A nanobody against an IraD/Gp25-like protein

A tyrosine sits on a helix of our target, next to an aspartate and a turn or two from a patch of small and nonpolar side chains. The target is an IraD/Gp25-like domain-containing protein from Persephonella hydrogeniphila, possibly just one domain of it, and the binder is a nanobody of 114 residues.

Target sequence: MMLKTEFQNLLEDINQSIDVILFTRKGEKIFEPEFGCGIWELLDRGIEQVPVLIASVYDALNKWEKRIRVDKVKINSFEPNTGQVSIEIYYTMRNNNERGIYRGNLS

Starting nanobody: QVQLVETGGGLVQPGGSLRLSCTASGFTVGDRAMTWYRQAPGKQRELVAVIFSGSDKANYTDSVRGRFTISRDNTKNMVYLQMNSLKPEDTAVYYCNVLYSSSWGQGTQVTVSS

The two are predicted to dock like this:
């Protein structure tokens, strides 16, 4: 890519927002304690069932990233010994129907 | 006070069907991710299904995918589990719950036997 487009900048901004939401434990933001993702509480409690982890991610994004519709959340791998979760999120931007993908490793 | 009451269990032959119901009070089921778990004798409680908050999207443990369907009725404040093609391995007490809760009700017994 020789130049970034306004579309590419919007994708990067949305993916940064998703990253912040997923990496923020609820209660971590003192003045907004509901912000973040419930997946960390589930992992702390040893809850490792993939469908439940997916539901917690969907719940967080649906609440905190309103610019997208989440089409699919995929857990690629879960390493219990390290607590690392490899995740892909497929989404559609609501205002222009363009698709995006977030890829991350939560730990 | 949050309460969840499971009903609809019973004895059924292999290959049969049952529909479980979960009546909720003290909160709105549509605003929460809702789950079904089950516990067979001598085993740990295991996830069966989850329906996502604010939508009808759902996910399932592999052993029930394609046979069970979780749903909800927001006007009645109820969650359902439609169980088709039942197997003896599905025999368990079934529990309804809210995603993040660790408090369990009485459950409803499902027995699949010839």
């Amino acid at each position: 890519m020789m130049l970034k487009t306004e579309f590419q900048n919007l994708l990067e901004d949305i993916n940064q927002s998703i990253d912040v939401i997923l990496f923020t434990r609820k209660g971590e933001k003192i003045f907004e304690p509901e912000f973040g993702c419930g997946i960390w509480e589930l992992l702390d409690r040893g809850i490792e069932q993939v469908p439940v982890l997916i539901a917690s991610v969907y719940d967080a994004l649906n609440k905190w990233e309103k610019r997208i519709r989440v089409d699919k959340v995929k857990i690629n791998s879960f390493e219990p010994n390290t607590g690392q979760v490899s995740i892909e999120i497929y989404y559609t931007m609501r205002n222009n129907n363009e698709r995006g993908i977030y890829r991350g490793n939560l730990s | 006070q949050v309460q969840l009451v499971e009903t609809g269990g019973g004895l059924v032959q292999p290959g049969g069907s049952l529909r479980l119901s979960c009546t909720a009070s003290g909160f709105t089921v549509g605003d929460r991710a809702m789950t079904w778990y089950r516990q067979a004798p001598g085993k740990q409680r295991e996830l069966v299904a989850v329906i996502f908050s604010g939508s009808d999207k759902a996910n399932y443990t592999d052993s029930v995918r394609g046979r069970f369907t979780i749903s909800r009725d927001n006007t009645k404040n109820m969650v359902y589990l439609q169980m088709n093609s039942l197997k003896p391995e599905d025999t368990a007490v079934y529990y309804c719950n809210v995603l993040y809760s660790s408090s369990w009700g009485q459950g409803t017994q499902v027995t699949v036997s010839s």

Numbering runs sequentially along each chain, with no antibody scheme. Every structure and effect here comes from computer prediction, and none is measured.

That tyrosine is the target's Y58, and the aspartate is D59. At the start, the nanobody's CDR2 lies against target P51, I54, A55, Y58 and D59, while CDR3 reaches G38, L42, R45, V52, A55 and S56. Framework residue L47 rests on target Q49, P51 and V52. All changes are made in the nanobody, and each mutant is built on and compared with the current lead, the best design so far.

Q: What happens with F52A/K57W, two changes in CDR2?

A: The pair is predicted to improve binding. Nanobody F52 lies against target I54, A55 and Y58, whereas A52 touches only Y58. Nanobody K57 rests on Y58 and hydrogen bonds to the target backbone at V70 and D71; W57 gives up those bonds and spreads over P51, I54, A55 and Y58. Elsewhere, the backbone of nanobody A33 bonds to target D59, and nanobody S55 meets Y58. A broad indole plausibly suits this nonpolar patch, with alanine making room, though neither change is tested alone. This mutant becomes the current lead.

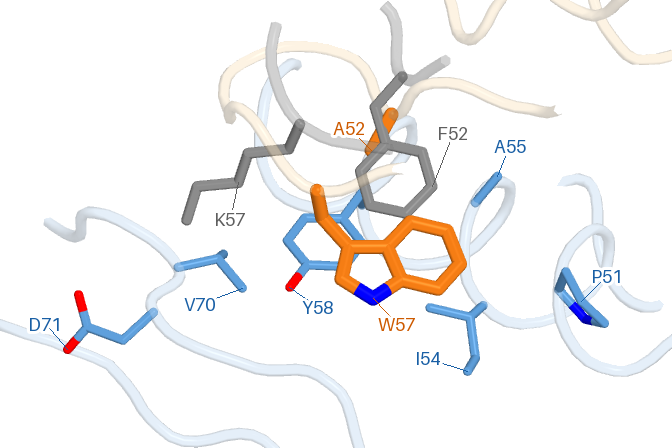
F52A/K57W, with old side chains in gray, new ones in orange, and target residues including P51, I54, A55 and Y58 in blue. These views use one predicted model apiece and draw its polar contacts as dashes; the text counts only contacts that most of the models share.

Q: How does Y100D, in CDR3, fare?

A: It brings a predicted gain and is carried forward. The tyrosine contacts target G38, L42 and S56, with a backbone hydrogen bond to R45, while the aspartate only grazes R45. Meanwhile nanobody R32 forms a salt bridge with target D59. That bridge may outweigh the lost packing, or the bulky ring may be an awkward fit.

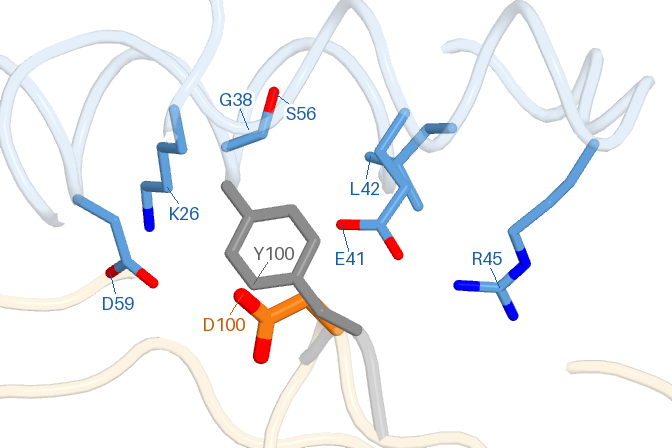
Y100D, shown with target G38, L42, R45, S56 and D59.

Q: Suppose we make A52Y in CDR2. What follows?

A: This is expected to hurt, so A52 stays. The tyrosine extends the alanine's contact with target Y58 to I54 and A55, and hydrogen bonds to the backbone of P51. But nanobody W57 loses P51 and I54, and nanobody S55 loses Y58. The two large rings appear to compete for one surface, and new bonds from nanobody S53 to target N62 do not make up the difference.

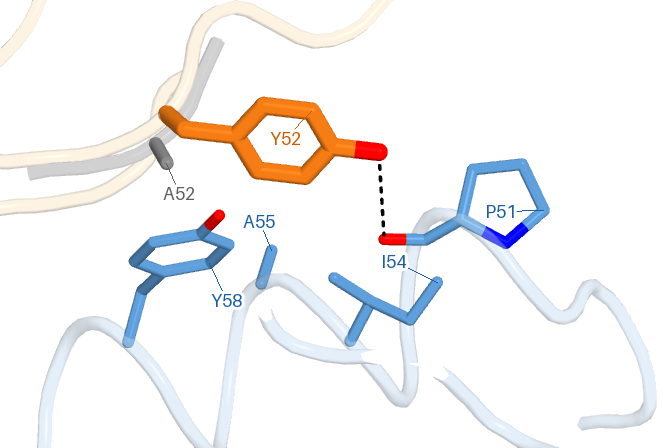
A52Y beside target P51, I54, A55 and Y58.

Q: What about A33P/S53E, in CDR1 and CDR2?

A: The result is a large predicted loss, and the mutant is dropped. The model cannot place it on the target with confidence, so there are no new contacts to read. In the current lead, nanobody A33 touches target A55, and both its backbone and nanobody S53 hydrogen bond to target D59. Proline has no backbone NH to donate, and glutamate would bring a negative charge near D59. Either could be responsible.

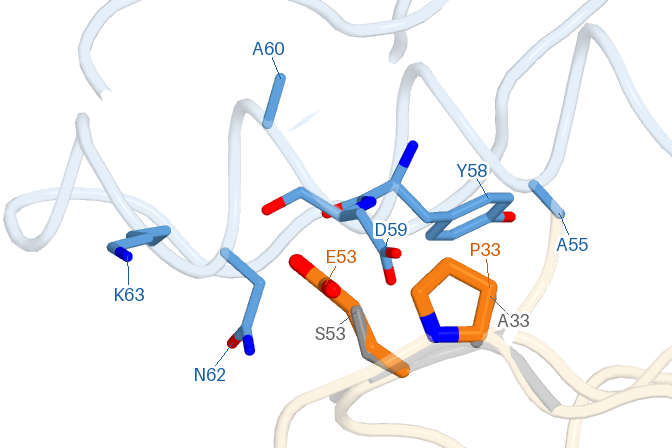
A33P/S53E laid onto the earlier design's pose, near target A55, Y58, D59 and N62.

Q: Where does N59L/D100Q, in CDR2 and CDR3, take us?

A: It is predicted to impair binding severely and is set aside. Nanobody L59 rests on target P51 just as the asparagine does. Q100 goes beyond the aspartate's light touch on target R45 to contact G38 and L42, with a hydrogen bond to the G38 backbone. Nanobody S55 loses target Y58. These contacts hardly explain so large an effect, and this mutant cannot separate the two changes.

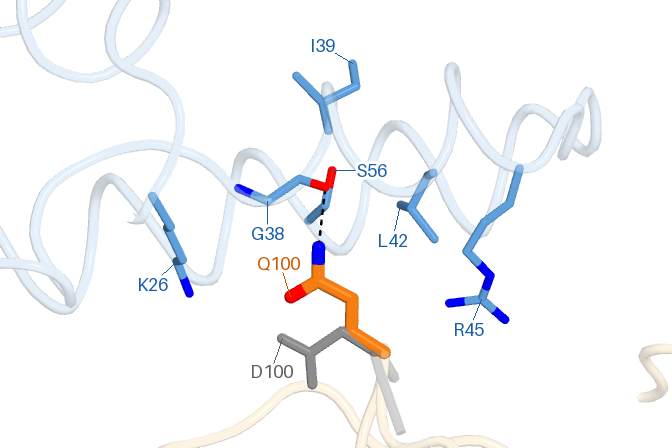
The D100Q change, with target G38, L42, R45 and S56.

Q: And N59I on its own?

A: Again the predicted loss is large, and the nanobody keeps N59. Isoleucine contacts target P51 as asparagine does, and nanobody S55 again comes away from target Y58. The contacts give no clear cause. Since the leucine mutant also fares badly, we may infer that this position prefers its polar amide to a branched hydrocarbon, even beside a proline.

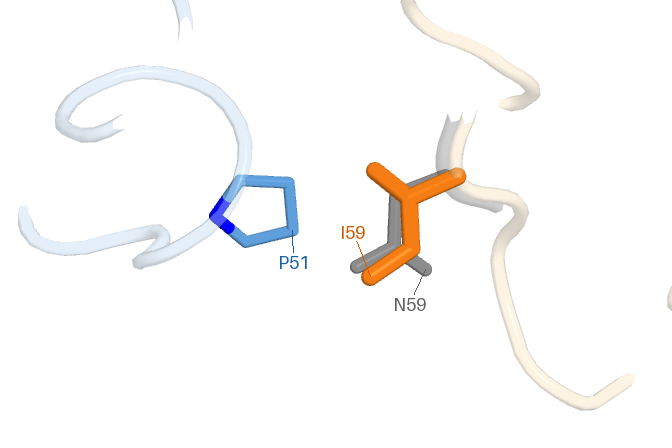
N59I next to target P51.

Q: What do we get from D31G/G54P, in CDR1 and CDR2?

A: The pair is expected to hurt badly and is discarded. Nanobody D31 only brushes target D59, and G31 brushes D59 and N62. P54 presses on target N62, which the glycine scarcely reaches. Nanobody S53 loses its hydrogen bond to D59, and S55 its contact with Y58. Replacing flexible glycine with rigid proline may distort CDR2, although a new glycine could also loosen CDR1.

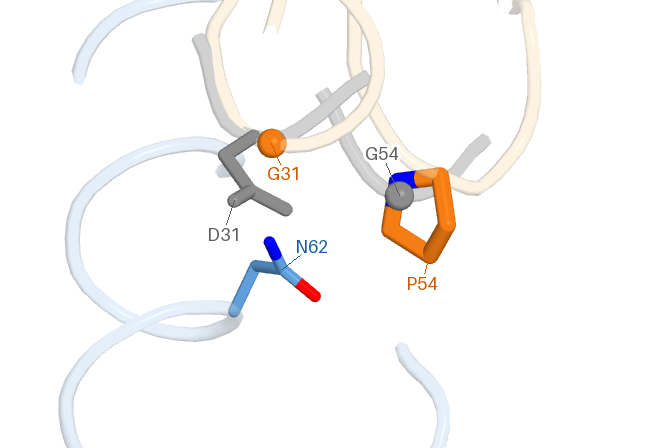
D31G/G54P with target N62.

Q: What does A33S/S53A do to CDR1 and CDR2?

A: It is predicted to improve binding, and it becomes the current lead. Nanobody S33 keeps the alanine's contact with target A55 and its backbone bond to D59, and adds hydrogen bonds to the A55 backbone and to D59. At nanobody position 53, alanine trades the serine's bond to D59 for packing against target D59 and N62. In effect a hydroxyl moves between loops, perhaps to a better spot, but the credit belongs to the pair.

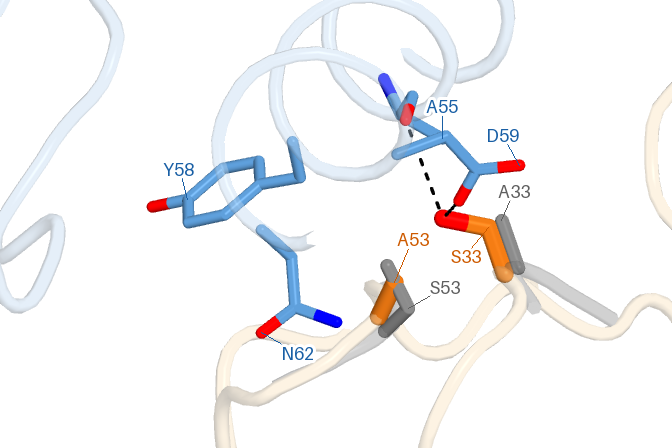
A33S/S53A against target A55, Y58, D59 and N62.

Q: How does A52Y behave in this new background?

A: Predicted binding is essentially unchanged, and A52 is retained. As before, the tyrosine reaches beyond target Y58 to I54, A55 and the P51 backbone, while nanobody W57 loses P51 and I54 and S55 loses Y58. This time nanobody A53 gains target Y58 and nanobody L99 gains target D59, which may offset the cost. The effect of a change can depend on its neighbors.

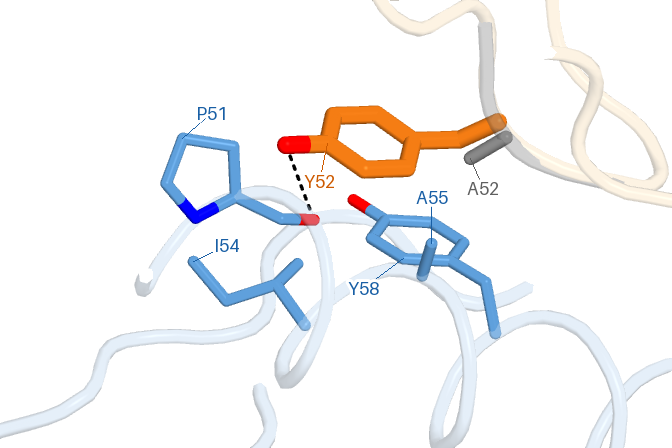
A52Y with target P51, I54, A55 and Y58.

Q: What is the effect of L99Y, in CDR3?

A: It is expected to help, and the current lead now takes Y99. Leucine contacts target V52, A55 and S56; tyrosine keeps S56 and shifts to L42 and D59. Its longer ring and polar tip plausibly suit this mixed surface. Nanobody R32 also settles against target D59. The predicted gain comes even though R32 nears the target's positively charged K26 and nanobody S33 loses its side-chain bond to D59.

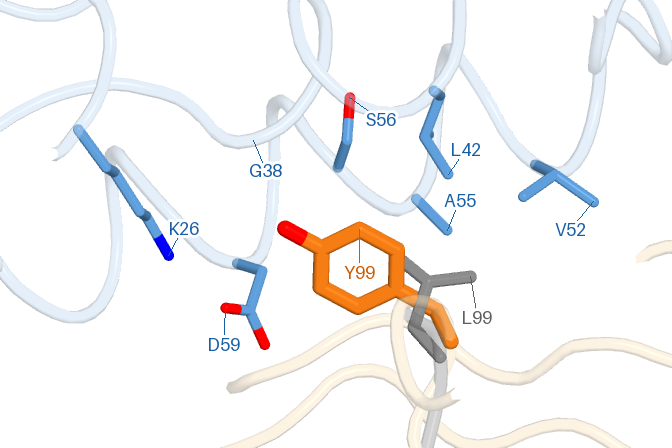
L99Y among target L42, V52, A55, S56 and D59.

Q: What if we make V50T/Y99L, in CDR2 and CDR3?

A: This gives a predicted loss and is not kept. Nanobody V50 sits against target P51, whereas the more polar threonine only skims P51 and A55. L99 returns to target V52, A55 and S56, leaving L42 and D59. Nanobody S33 regains its bond to D59, but R32 no longer lies against that residue. Undoing L99Y could account for the outcome, so the threonine's own effect is uncertain.

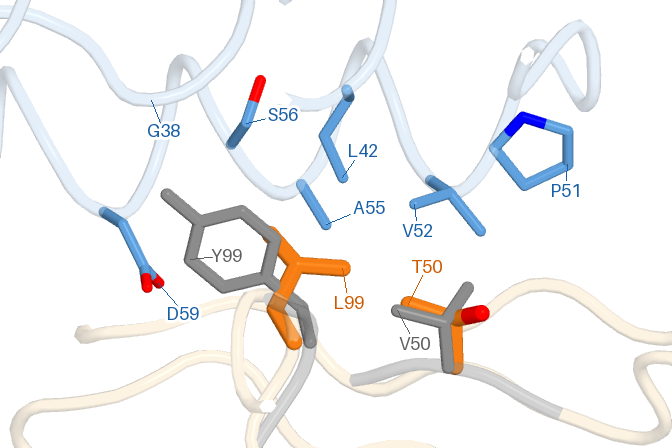
V50T/Y99L, with target L42, P51, V52, A55, S56 and D59.

Q: How about D100S in CDR3?

A: The prediction is neutral, and D100 remains. In the current lead the aspartate hydrogen bonds to target R45 through its backbone, and serine does the same. The negative charge therefore seems dispensable, which suggests that the earlier predicted gain at this position owes more to removing the tyrosine.

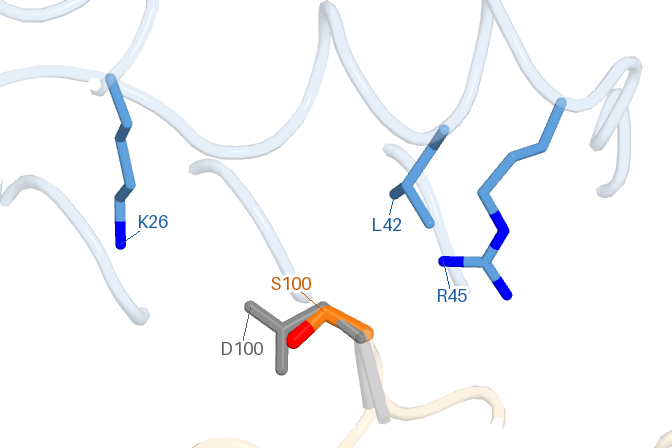
D100S near target K26, L42 and R45.

Q: What comes of G54K/Y99W, in CDR2 and CDR3?

A: Binding is predicted to be greatly impaired, so neither change is kept. K54 leans on target N62, which glycine hardly touches. W99 keeps the tyrosine's contacts with target L42, S56 and D59, adds G38, and hydrogen bonds to D59. Yet nanobody D100 loses its backbone bond to target R45. The larger ring may displace CDR3, or lysine may strain CDR2; either way, added contacts need not mean a better fit.

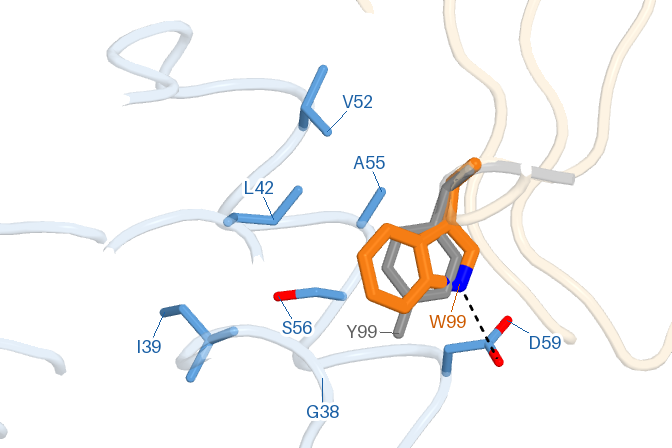
The Y99W change, with target G38, L42, S56 and D59.

Q: And if we make A52L in CDR2?

A: Leucine is expected to hurt, and alanine stays. It adds target I54 and A55 to the alanine's contact with Y58, but nanobody W57 once more loses P51 and I54, and S55 loses Y58. Both larger residues tried beside W57 displace it in this way, and neither brings a predicted gain.

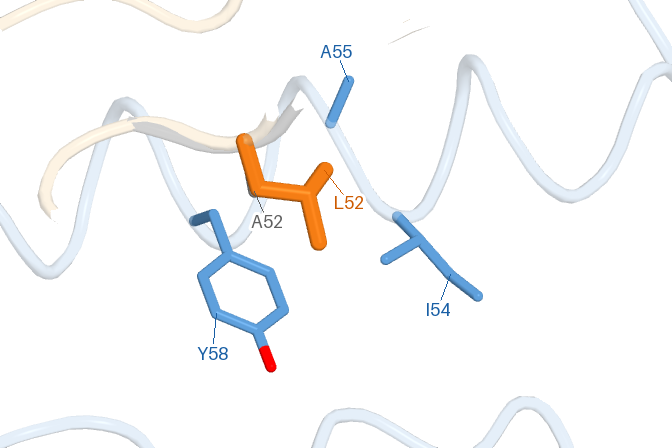
A52L facing target I54, A55 and Y58.

Q: What does A53L, one position along, give us?

A: It gives a steep predicted loss and goes no further. Leucine touches target D59 and N62 as alanine does, and adds a backbone hydrogen bond to N62, while nanobody R32 stops packing against D59. The contacts explain little, but a bulky nonpolar group may crowd these polar target residues.

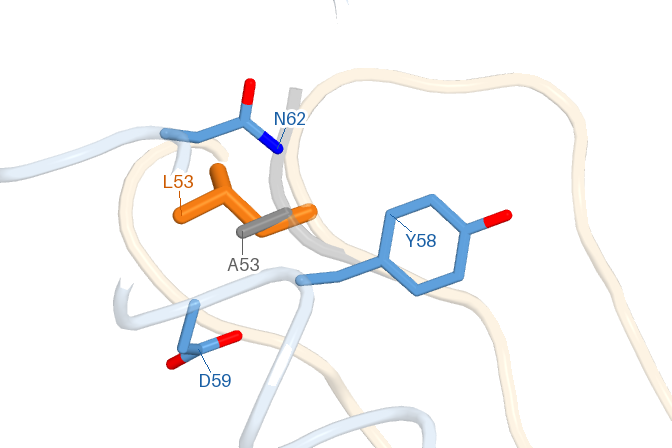
A53L with target Y58, D59 and N62.

Q: How does D31T/G54A, in CDR1 and CDR2, turn out?

A: It makes no appreciable difference to predicted binding, and the current lead stands. Nanobody D31 grazes target D59 and N62, while T31 makes a backbone hydrogen bond to N62. A54 sits more firmly against N62 than glycine does. At least in this pairing, neither the charge at 31 nor the glycine at 54 appears essential.

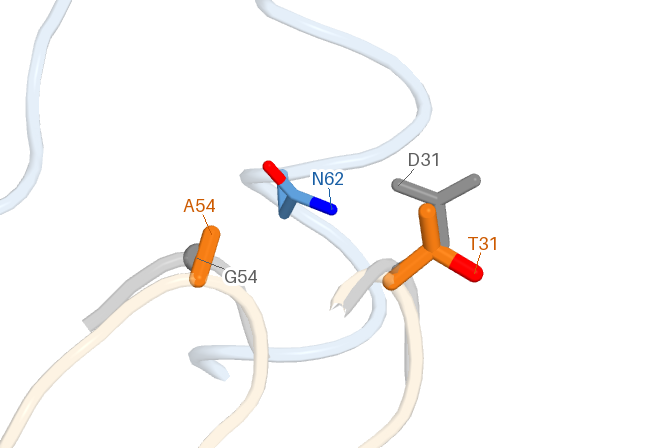
D31T/G54A beside target N62.

The best design overall carries A33S/F52A/S53A/K57W/L99Y/Y100D. It is predicted to bind far better than the starting nanobody, and its interface is modelled with confidence.

Final nanobody: QVQLVETGGGLVQPGGSLRLSCTASGFTVGDRSMTWYRQAPGKQRELVAVIAAGSDWANYTDSVRGRFTISRDNTKNMVYLQMNSLKPEDTAVYYCNVYDSSSWGQGTQVTVSS

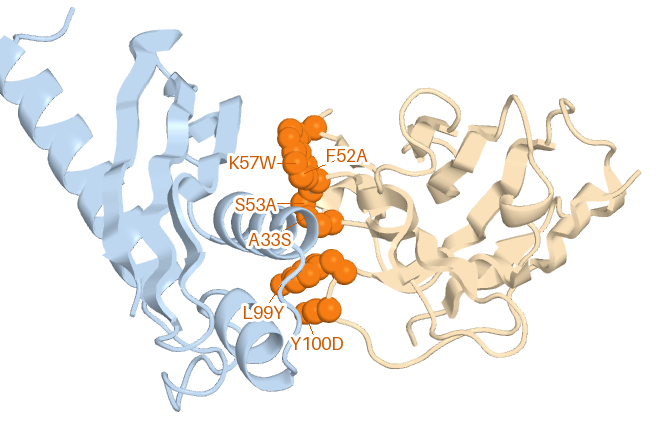
The whole final complex, with the target in pale blue, the nanobody in pale orange, and side chains that differ from the start as orange spheres.

So what does this target want from a binder? The predictions favor a broad aromatic, W57, over the target's P51, I54 and Y58, with a small A52 leaving it room. Around target A55, D59 and N62, they favor the small pair S33 and A53, with nanobody R32 supplying a salt bridge to D59. In CDR3 they favor Y99 across target L42, S56 and D59, followed by a small polar residue, aspartate or serine, whose backbone bonds to target R45. Nanobody V50 and N59 are best left in place against target P51.

The predictions argue against extra bulk at nanobody positions 52 and 53, and against a branched hydrocarbon at 59. Proline at 33 or 54, glutamate at 53, glycine at 31, lysine at 54, tryptophan at 99 and glutamine at 100 also call for caution, though each appears only in a pair with a large predicted loss.